# Recognition of an (R)-hydratase by a helical minibinder

An arginine on a surface loop is the landmark of this site on the (R)-hydratase from Alphaproteobacteria. Several lysines lie around it, and another loop presents an isoleucine and a phenylalanine side by side. The binder is a helical protein of 63 residues. All structures and binding outcomes described here are computed predictions, and none has been checked by experiment.

Target sequence: MAHETHHTITEADIEAFASVSGDYNPLHMDEEFAKGTIFKGRIAHGALTASYISGILGNDLPGPGAIFTDLALQFKRPVRIGDEVIARAEVSEKIEKGARVTLSCKCMVNGKTVVEGQAKVVAPRRKD

Starting binder: SNEDRARLADLKDMLAEYQEMLADAKAKNKHGDPMLEYDIRYAQDQIRETRADIAALKAKMAQ

Predicted starting complex, target first:
């Protein structure tokens, strides 16, 4: 089982994430500062990109009532304003006792990996 | 496998991207600027990790 979602990164998204997270690092917020870095311009918060995985787990797979127990991600490439991020989670292991599910997670931009790793969740009750 | 070949190609592209970032940072660092030294270290670390991932995948593919 797998699920994908699509997200285009906007300046408004970055401002909202900075406000909610408190992360006002000029690498994300200040184009002149960011132009002087190895990235040559602003990049989105890695955690913003990672948050799309959280959306899949809570909304779609396993869905409402899922409880995160572990999230382990590596940030492989920068994500820039205007990029379309494709987030994907795929079930890689189920432990029926205790309703534990491990999901392989990946975010891609233009067919290239920007984030990858793994999530573990307790799946919601199926018959209550 | 086709999936392993696709992943290897992505990792090789990633390696080349970080190598270009490193070369660019070194070219700009004419005066030993501490901020550019940080950028050089970042690119070097990413190259090291990407080479390790390539090596691991190649070993898997050889089995």
């Amino acid at each position: 089982m797998a699920h994908e979602t699509h997200h285009t990164i906007t300046e408004a998204d970055i401002e909202a994430f900075a406000s909610v997270s408190g992360d006002y690092n000029p690498l994300h917020m200040d184009e002149e500062f960011a132009k002087g870095t190895i990235f040559k311009g602003r990049i989105a918060h890695g955690a913003l990109t990672a948050s799309y995985i959280s959306g899949i787990l809570g909304n779609d797979l396993p869905g409402p009532g899922a409880i995160f127990t572990d999230l382990a991600l590596q940030f492989k490439r920068p994500v820039r304003i205007g990029d379309e991020v494709i987030a994907r989670a795929e079930v890689s292991e189920k432990i029926e006792k205790g309703a534990r599910v491990t999901l392989s997670c990946k975010c891609m931009v233009n067919g290239k990996t920007v984030v990858e790793g793994q999530a573990k969740v307790v799946a919601p009750r199926r018959k209550d | 496998s086709n999936e392993d070949r696709a992943r290897l190609a992505d990792l090789k592209d990633m390696l080349a991207e970080y190598q270009e970032m490193l070369a660019d940072a070194k070219a700009k660092n004419k005066h030993g600027d501490p901020m550019l030294e940080y950028d050089i270290r970042y690119a070097q670390d990413q190259i090291r990790e990407t080479r390790a991932d390539i090596a691991a995948l190649k070993a898997k593919m050889a089995q």

From the binder's first helix, Asp10 and Glu17 form salt bridges with the landmark residue, target Arg77, while Met14 rests against it. Binder Met21, together with Asp39 and Tyr42 from the second helix, gathers around target Ile38. Each variant is made from, and compared with, the working design, meaning the best sequence up to that point.

Variant 1. Glu49Leu replaces an acid on the binder's second helix that has no lasting contact with the target. Calculations indicate that the mutation is neutral toward complex formation, and it is not kept. Leucine finds no partner either, which probably explains why removing the charge matters little here.

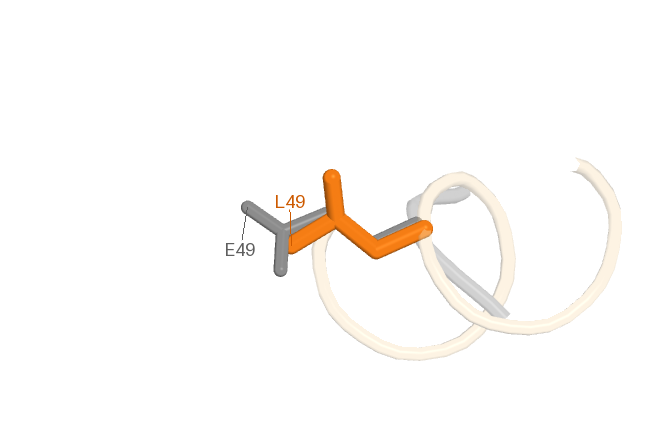
Glu49Leu, with the old side chain in gray and the new one in orange; target residues, blue in these close-ups, are here too distant to be drawn. These views use one predicted model apiece and draw its polar contacts as dashes; the discussion ignores those that don't recur across predictions.

Variant 2. Arg41Glu reverses a charge on the second helix, where the arginine does not engage the target. Probably, this leaves the binder holding on about as tightly, so the working design stands. The glutamate is equally unengaged, suggesting that added negative charge achieves little without a partner, even opposite a basic site.

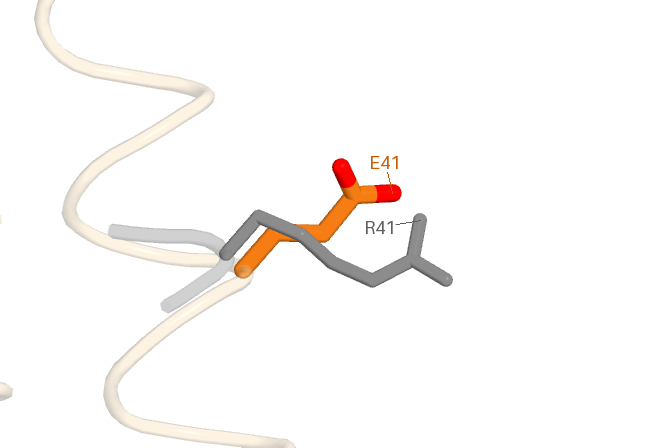
Arg41Glu, with no target residue near enough to be drawn.

Variant 3. Arg7Asn, Asp13Trp, Asp24Tyr and Asp53Gln arrive together. Binder Arg7, Asp24 and Asp53 form salt bridges with target Glu116, Lys40 and Lys76, respectively, while Asp13 only grazes target Arg77. In predicted binding, the advantage goes to the working design. The variant cannot be placed reliably on the target, so its contacts are unknown. Giving up three ion pairs is a plausible cause, although the bulky tryptophan could also contribute.

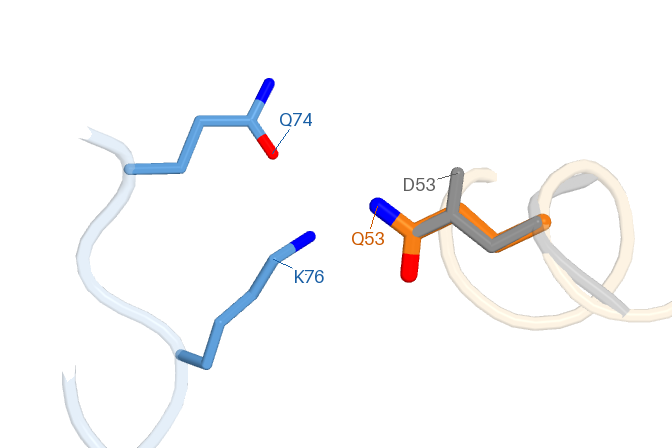
Asp53Gln beside target Gln74 and Lys76, with the variant superimposed on the earlier design's pose.

Variant 4. The mutations are Asp10Glu, Glu17Ala, Asp24Trp and Tyr42Met. Binder Asp10 bonds to target Arg77 and Thr113, Glu17 pairs with Arg77 and Lys112, Asp24 pairs with Lys40, and Tyr42 lies against Ile38 and Phe39. In short, binding is expected to be worse, and the variant is set aside. No dependable model of the complex emerges. Lengthening one acid and removing the other may disturb the grip on target Arg77, but no mutation can be singled out.

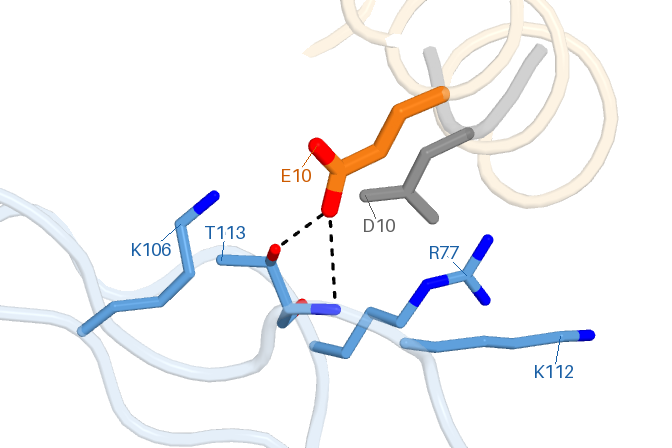
Asp10Glu with target Arg77, Lys106, Lys112 and Thr113.

Variant 5. Glu20Gln on the first helix is combined with Glu49Leu on the second, replacing two acids that lack stable target partners. The computed outcome for binding is essentially no change, and neither mutation is retained. The new residues also stay clear of the target. A close approach of like charges, binder Lys28 and target Lys40, disappears without evident benefit.

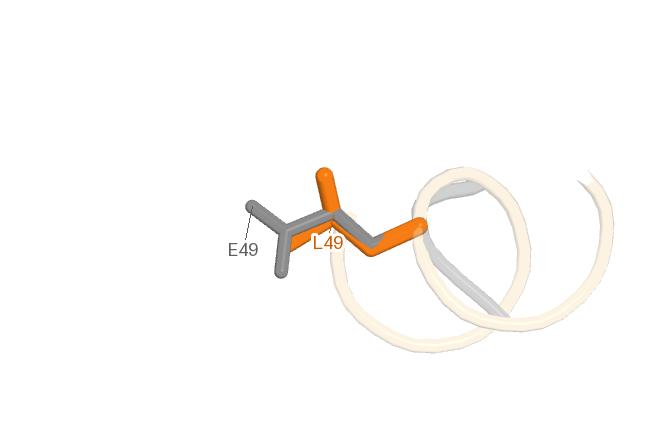
Glu49Leu, with no target residue within drawing range.

Variant 6. Asp39Ala and Ala43Glu alter the second helix beside target Ile38. Binder Asp39 presses against that residue and hydrogen-bonds to its backbone, while Ala43 just brushes it. Calculations indicate that the pair neither favors nor disfavors complex formation, and the working design is unchanged. Ala39 keeps the packing without the hydrogen bond, and Glu43 remains marginal. Elsewhere, binder Tyr42 loses its packing against target Ile38 and Phe39, while binder Met14 gains contact with target Thr113. These shifts may offset one another, or each may be minor.

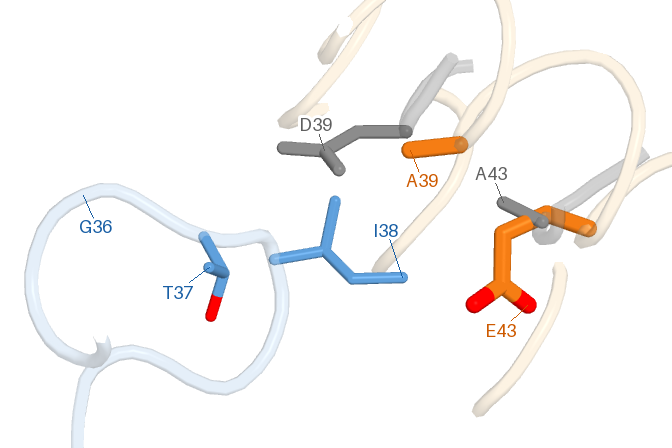
Asp39Ala and Ala43Glu beside target Gly36, Thr37 and Ile38.

Variant 7. Met35Gln and Leu57Ala replace two large nonpolar residues on the second helix, neither in regular contact with the target. The pair is predicted to leave the binder attached more tightly, and this variant becomes the working design. Neither new residue makes a lasting contact, so direct interactions do not explain the gain.

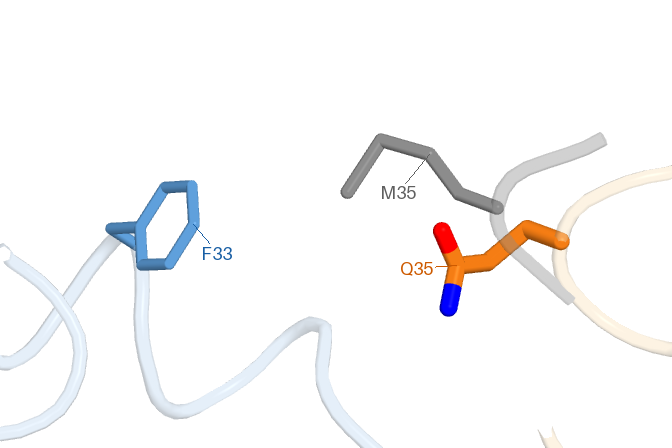
Met35Gln with target Phe33.

Variant 8. Glu17Trp, Met21Gln, Tyr42Trp and Asp53Trp span both helices. Binder Glu17 bridges to target Arg77 and Lys112, and Asp53 to Lys76; Met21 touches target Ile38, and Tyr42 covers both Ile38 and Phe39. In modelled binding, the working design holds a large advantage and is retained. The variant has no trustworthy placement. It plausibly suffers from combining lost salt bridges, three bulky rings and a polar amide facing a nonpolar patch.

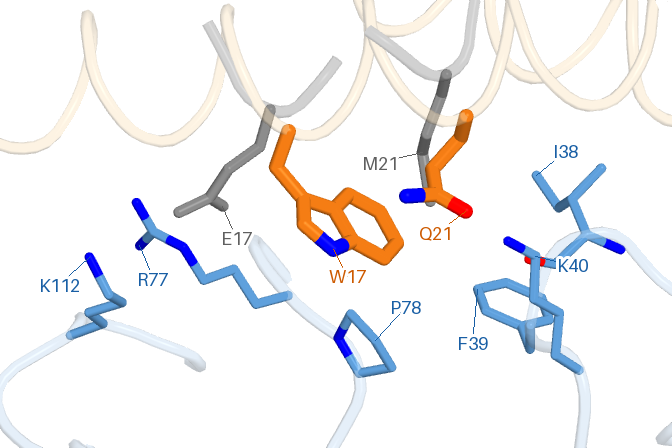
Glu17Trp and Met21Gln with target Ile38, Phe39, Lys40, Arg77, Pro78 and Lys112.

Variant 9. The mutations are Met14Gln, Asp24Glu, Tyr42Phe and Asp53Gln. Binder Met14 lies on target Lys76 and Arg77, Asp24 now scarcely reaches Lys40, Tyr42 covers Ile38 and Phe39, and Asp53 pairs with Lys76 close to the like-charged Glu116. The short verdict is no expected change in binding, and the set is not adopted. Gln14 preserves the packing and adds a hydrogen bond to the backbone of target Lys76, Glu24 bridges to Lys40, and Phe42 keeps the ring's contacts. Gln53 hydrogen-bonds to target Gln74 and Lys76. Meanwhile, binder Arg7 approaches the positive Lys76, and binder Asp10 loses a bond to the backbone of target Thr113. Gains and losses seem to balance, and the tyrosine hydroxyl appears dispensable in this setting.

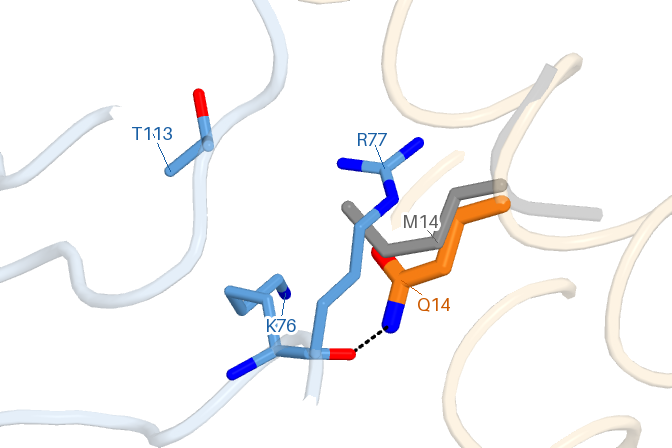
Met14Gln with target Lys76, Arg77 and Thr113.

Variant 10. Asp10Gln and Asp39Thr neutralize two acids. Binder Asp10 holds target Arg77 through a salt bridge and a hydrogen bond from its own backbone, and bonds to both the side chain and backbone of target Thr113. Binder Asp39 leans on target Ile38. The computed outcome for binding is a steep decline, and both mutations are discarded. The variant's contacts cannot be assigned with confidence. Because position 39 accepts alanine in variant 6, the loss of Asp10 is the likelier cause, though threonine may carry its own cost.

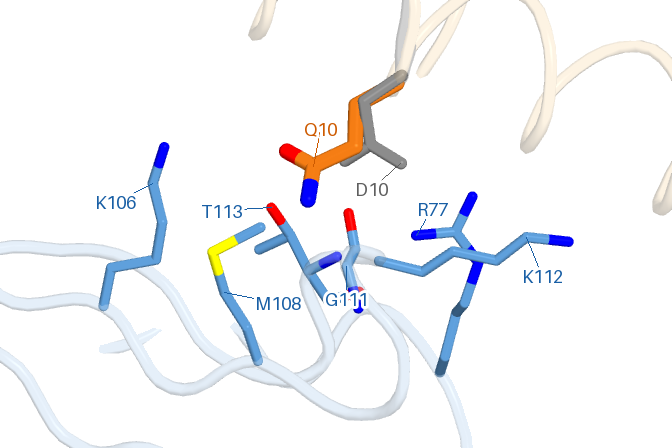
Asp10Gln, superimposed on the earlier design's pose, with target Arg77, Lys106, Met108, Gly111, Lys112 and Thr113.

Variant 11. Asp13Glu, Asp24Ser, Lys28Ile and Tyr42Ile are made together. Binder Asp13 and Asp24 lightly touch target Arg77 and Lys40, respectively; Lys28 sits near the like charge of Lys40, and Tyr42 rests on Ile38 and Phe39. Predicted affinity worsens, so the working design stays. Glu13 gains a salt bridge to target Lys112 and Ser24 still grazes Lys40, but neither isoleucine engages the target. A short, branched side chain at position 42 probably lacks the ring's reach. That may be only part of the reason, since variant 6 loses the same packing without a net penalty.

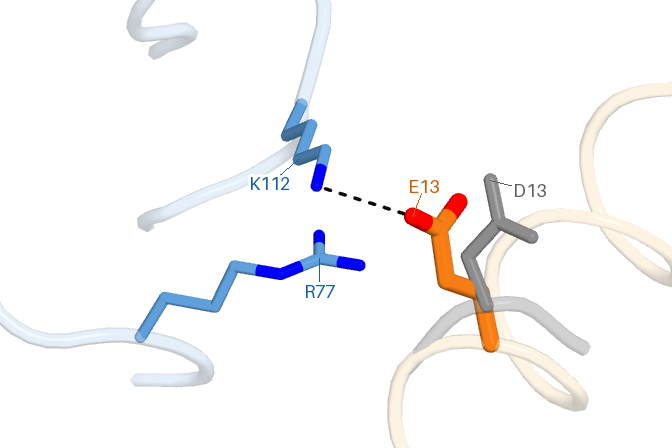
Asp13Glu with target Arg77 and Lys112.

Variant 12. Gln46Lys changes a second-helix residue that only skims target Phe75. Calculations indicate that it favors complex formation, and it enters the working design. Lys46 donates a hydrogen bond to the backbone of Phe75, which belongs to a strand, and binder Glu49 now forms a salt bridge with target Lys76. The longer side chain probably reaches a carbonyl oxygen that glutamine cannot engage well. Even a basic surface can thus offer a place for a positive group.

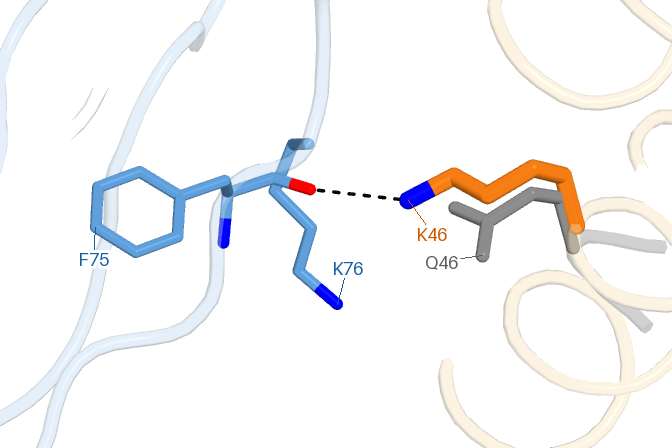
Gln46Lys with target Phe75 and Lys76.

Variant 13. Ala25Val and Thr50Val put a valine on each helix, at positions with no persistent target contact. According to the model, they leave the binder holding the target more tightly, and both are carried forward. Val25 joins the side chains around target Ile38, whereas Val50 stays out of contact. Fuller burial of the isoleucine is a reasonable explanation, but neither mutation is tested alone.

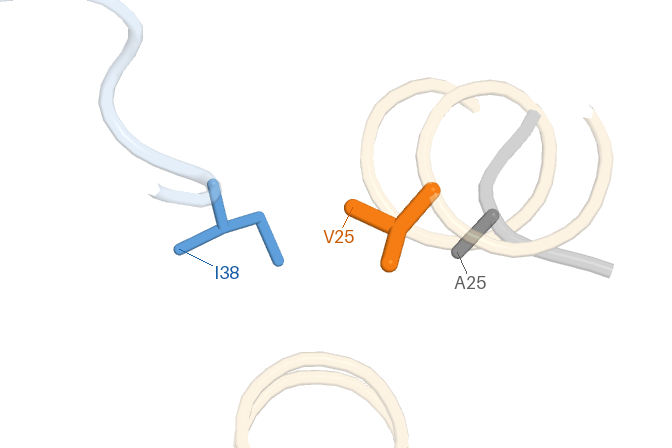
Ala25Val beside target Ile38.

Variant 14. Arg5Lys changes a first-helix residue with no target partner, and Lys46Glu replaces the lysine bonded to the backbone of target Phe75. The advantage in predicted binding lies with the working design, which is kept. Lys5 remains unengaged, and Glu46 merely brushes Phe75. A carboxylate cannot donate a hydrogen bond to a carbonyl, so this result, read alongside variant 12, points to the value of a long donor at position 46.

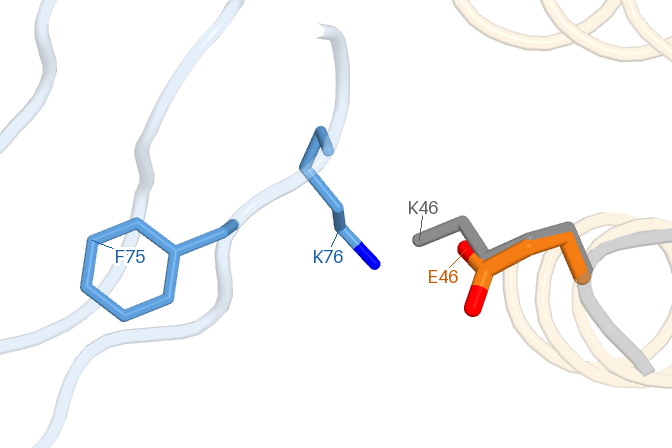
Lys46Glu with target Phe75 and Lys76.

Variant 15. Lys26Leu, His31Gly, Leu36Asp and Tyr38Gln lie in and around the loop joining the binder's helices. Binder Leu36 grazes target Gly36, and the other three have no settled contacts. In brief, better binding is expected, and all four join the working design. None of the new residues steadily touches the target, but binder Lys28 gains a hydrogen bond to the backbone of Gly36. The region around the turn may settle differently, an indirect effect that cannot be traced to one mutation.

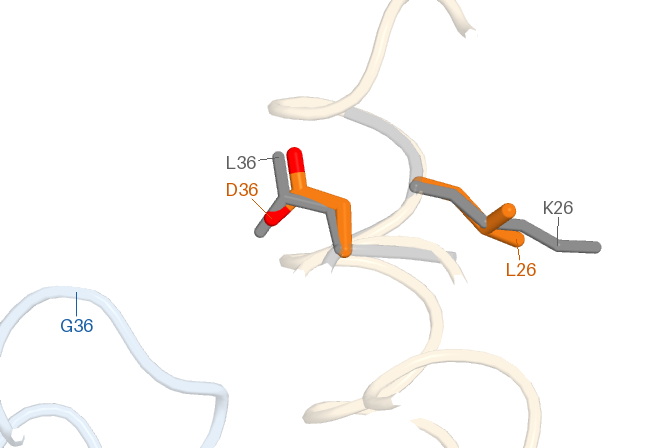
Leu36Asp and Lys26Leu with target Gly36.

Variant 16. Asn2Tyr replaces a residue at the start of the first helix that has no target partner. Modelled affinity is maintained, and the mutation is not taken up. The tyrosine also finds no partner, presumably because it is too far from the target.

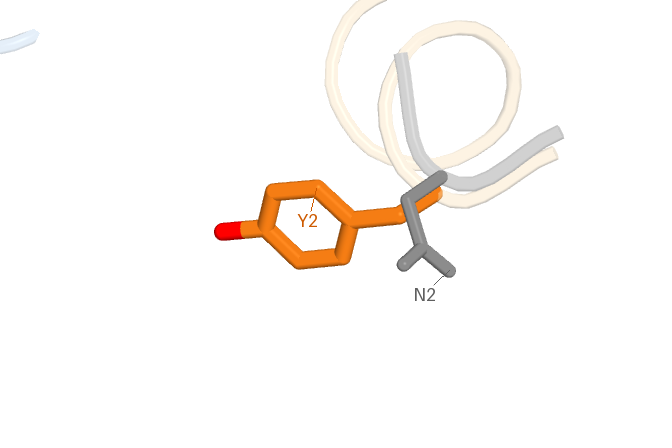
Asn2Tyr, with no target residue close enough to appear.

The best design overall is variant 15, which carries Ala25Val, Lys26Leu, His31Gly, Met35Gln, Leu36Asp, Tyr38Gln, Gln46Lys, Thr50Val and Leu57Ala. It is predicted to bind far better than the starting design, and its interface is modelled with confidence.

Final binder: SNEDRARLADLKDMLAEYQEMLADVLAKNKGGDPQDEQDIRYAQDKIREVRADIAAAKAKMAQ

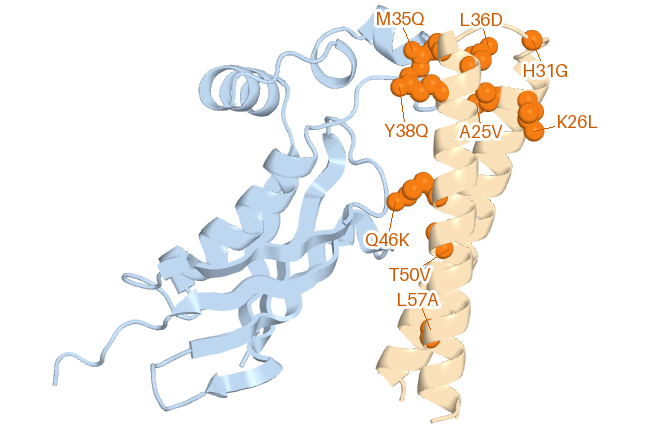
The whole final complex, with the target in pale blue, the binder in pale orange and the side chains that differ from the start as orange spheres.

The predictions favor a binder that meets target Arg77 with acids at positions 10 and 17, which also reach target Thr113 and Lys112. Between them, position 14 suits a long side chain, methionine or apparently glutamine, lying along target Lys76 and Arg77. Binder Arg7, Asp24, Glu49 and Asp53 supply further salt bridges, although a hydrogen-bonding glutamine at position 53 is tolerated in one combination.

Around target Ile38 and Phe39, the favored arrangement is nonpolar cover from binder Met21, Val25 and a tyrosine or phenylalanine at position 42, with Asp39 alongside. The target's backbone offers further partners at Gly36, Phe75 and Lys76, met by binder Lys28, Lys46 and Tyr18, respectively. Of these, Lys46 has the clearest support, since it improves predicted binding as a single mutation.

The predictions disfavor combinations that alter Asp10 or Glu17, remove several salt bridges at once, crowd the interface with tryptophans, put an aliphatic residue at position 42 or place an acid at position 46. Mutations outside the contact surface are often neutral, yet some combinations improve predicted binding, so the turn and the noncontacting helix positions are also worth varying.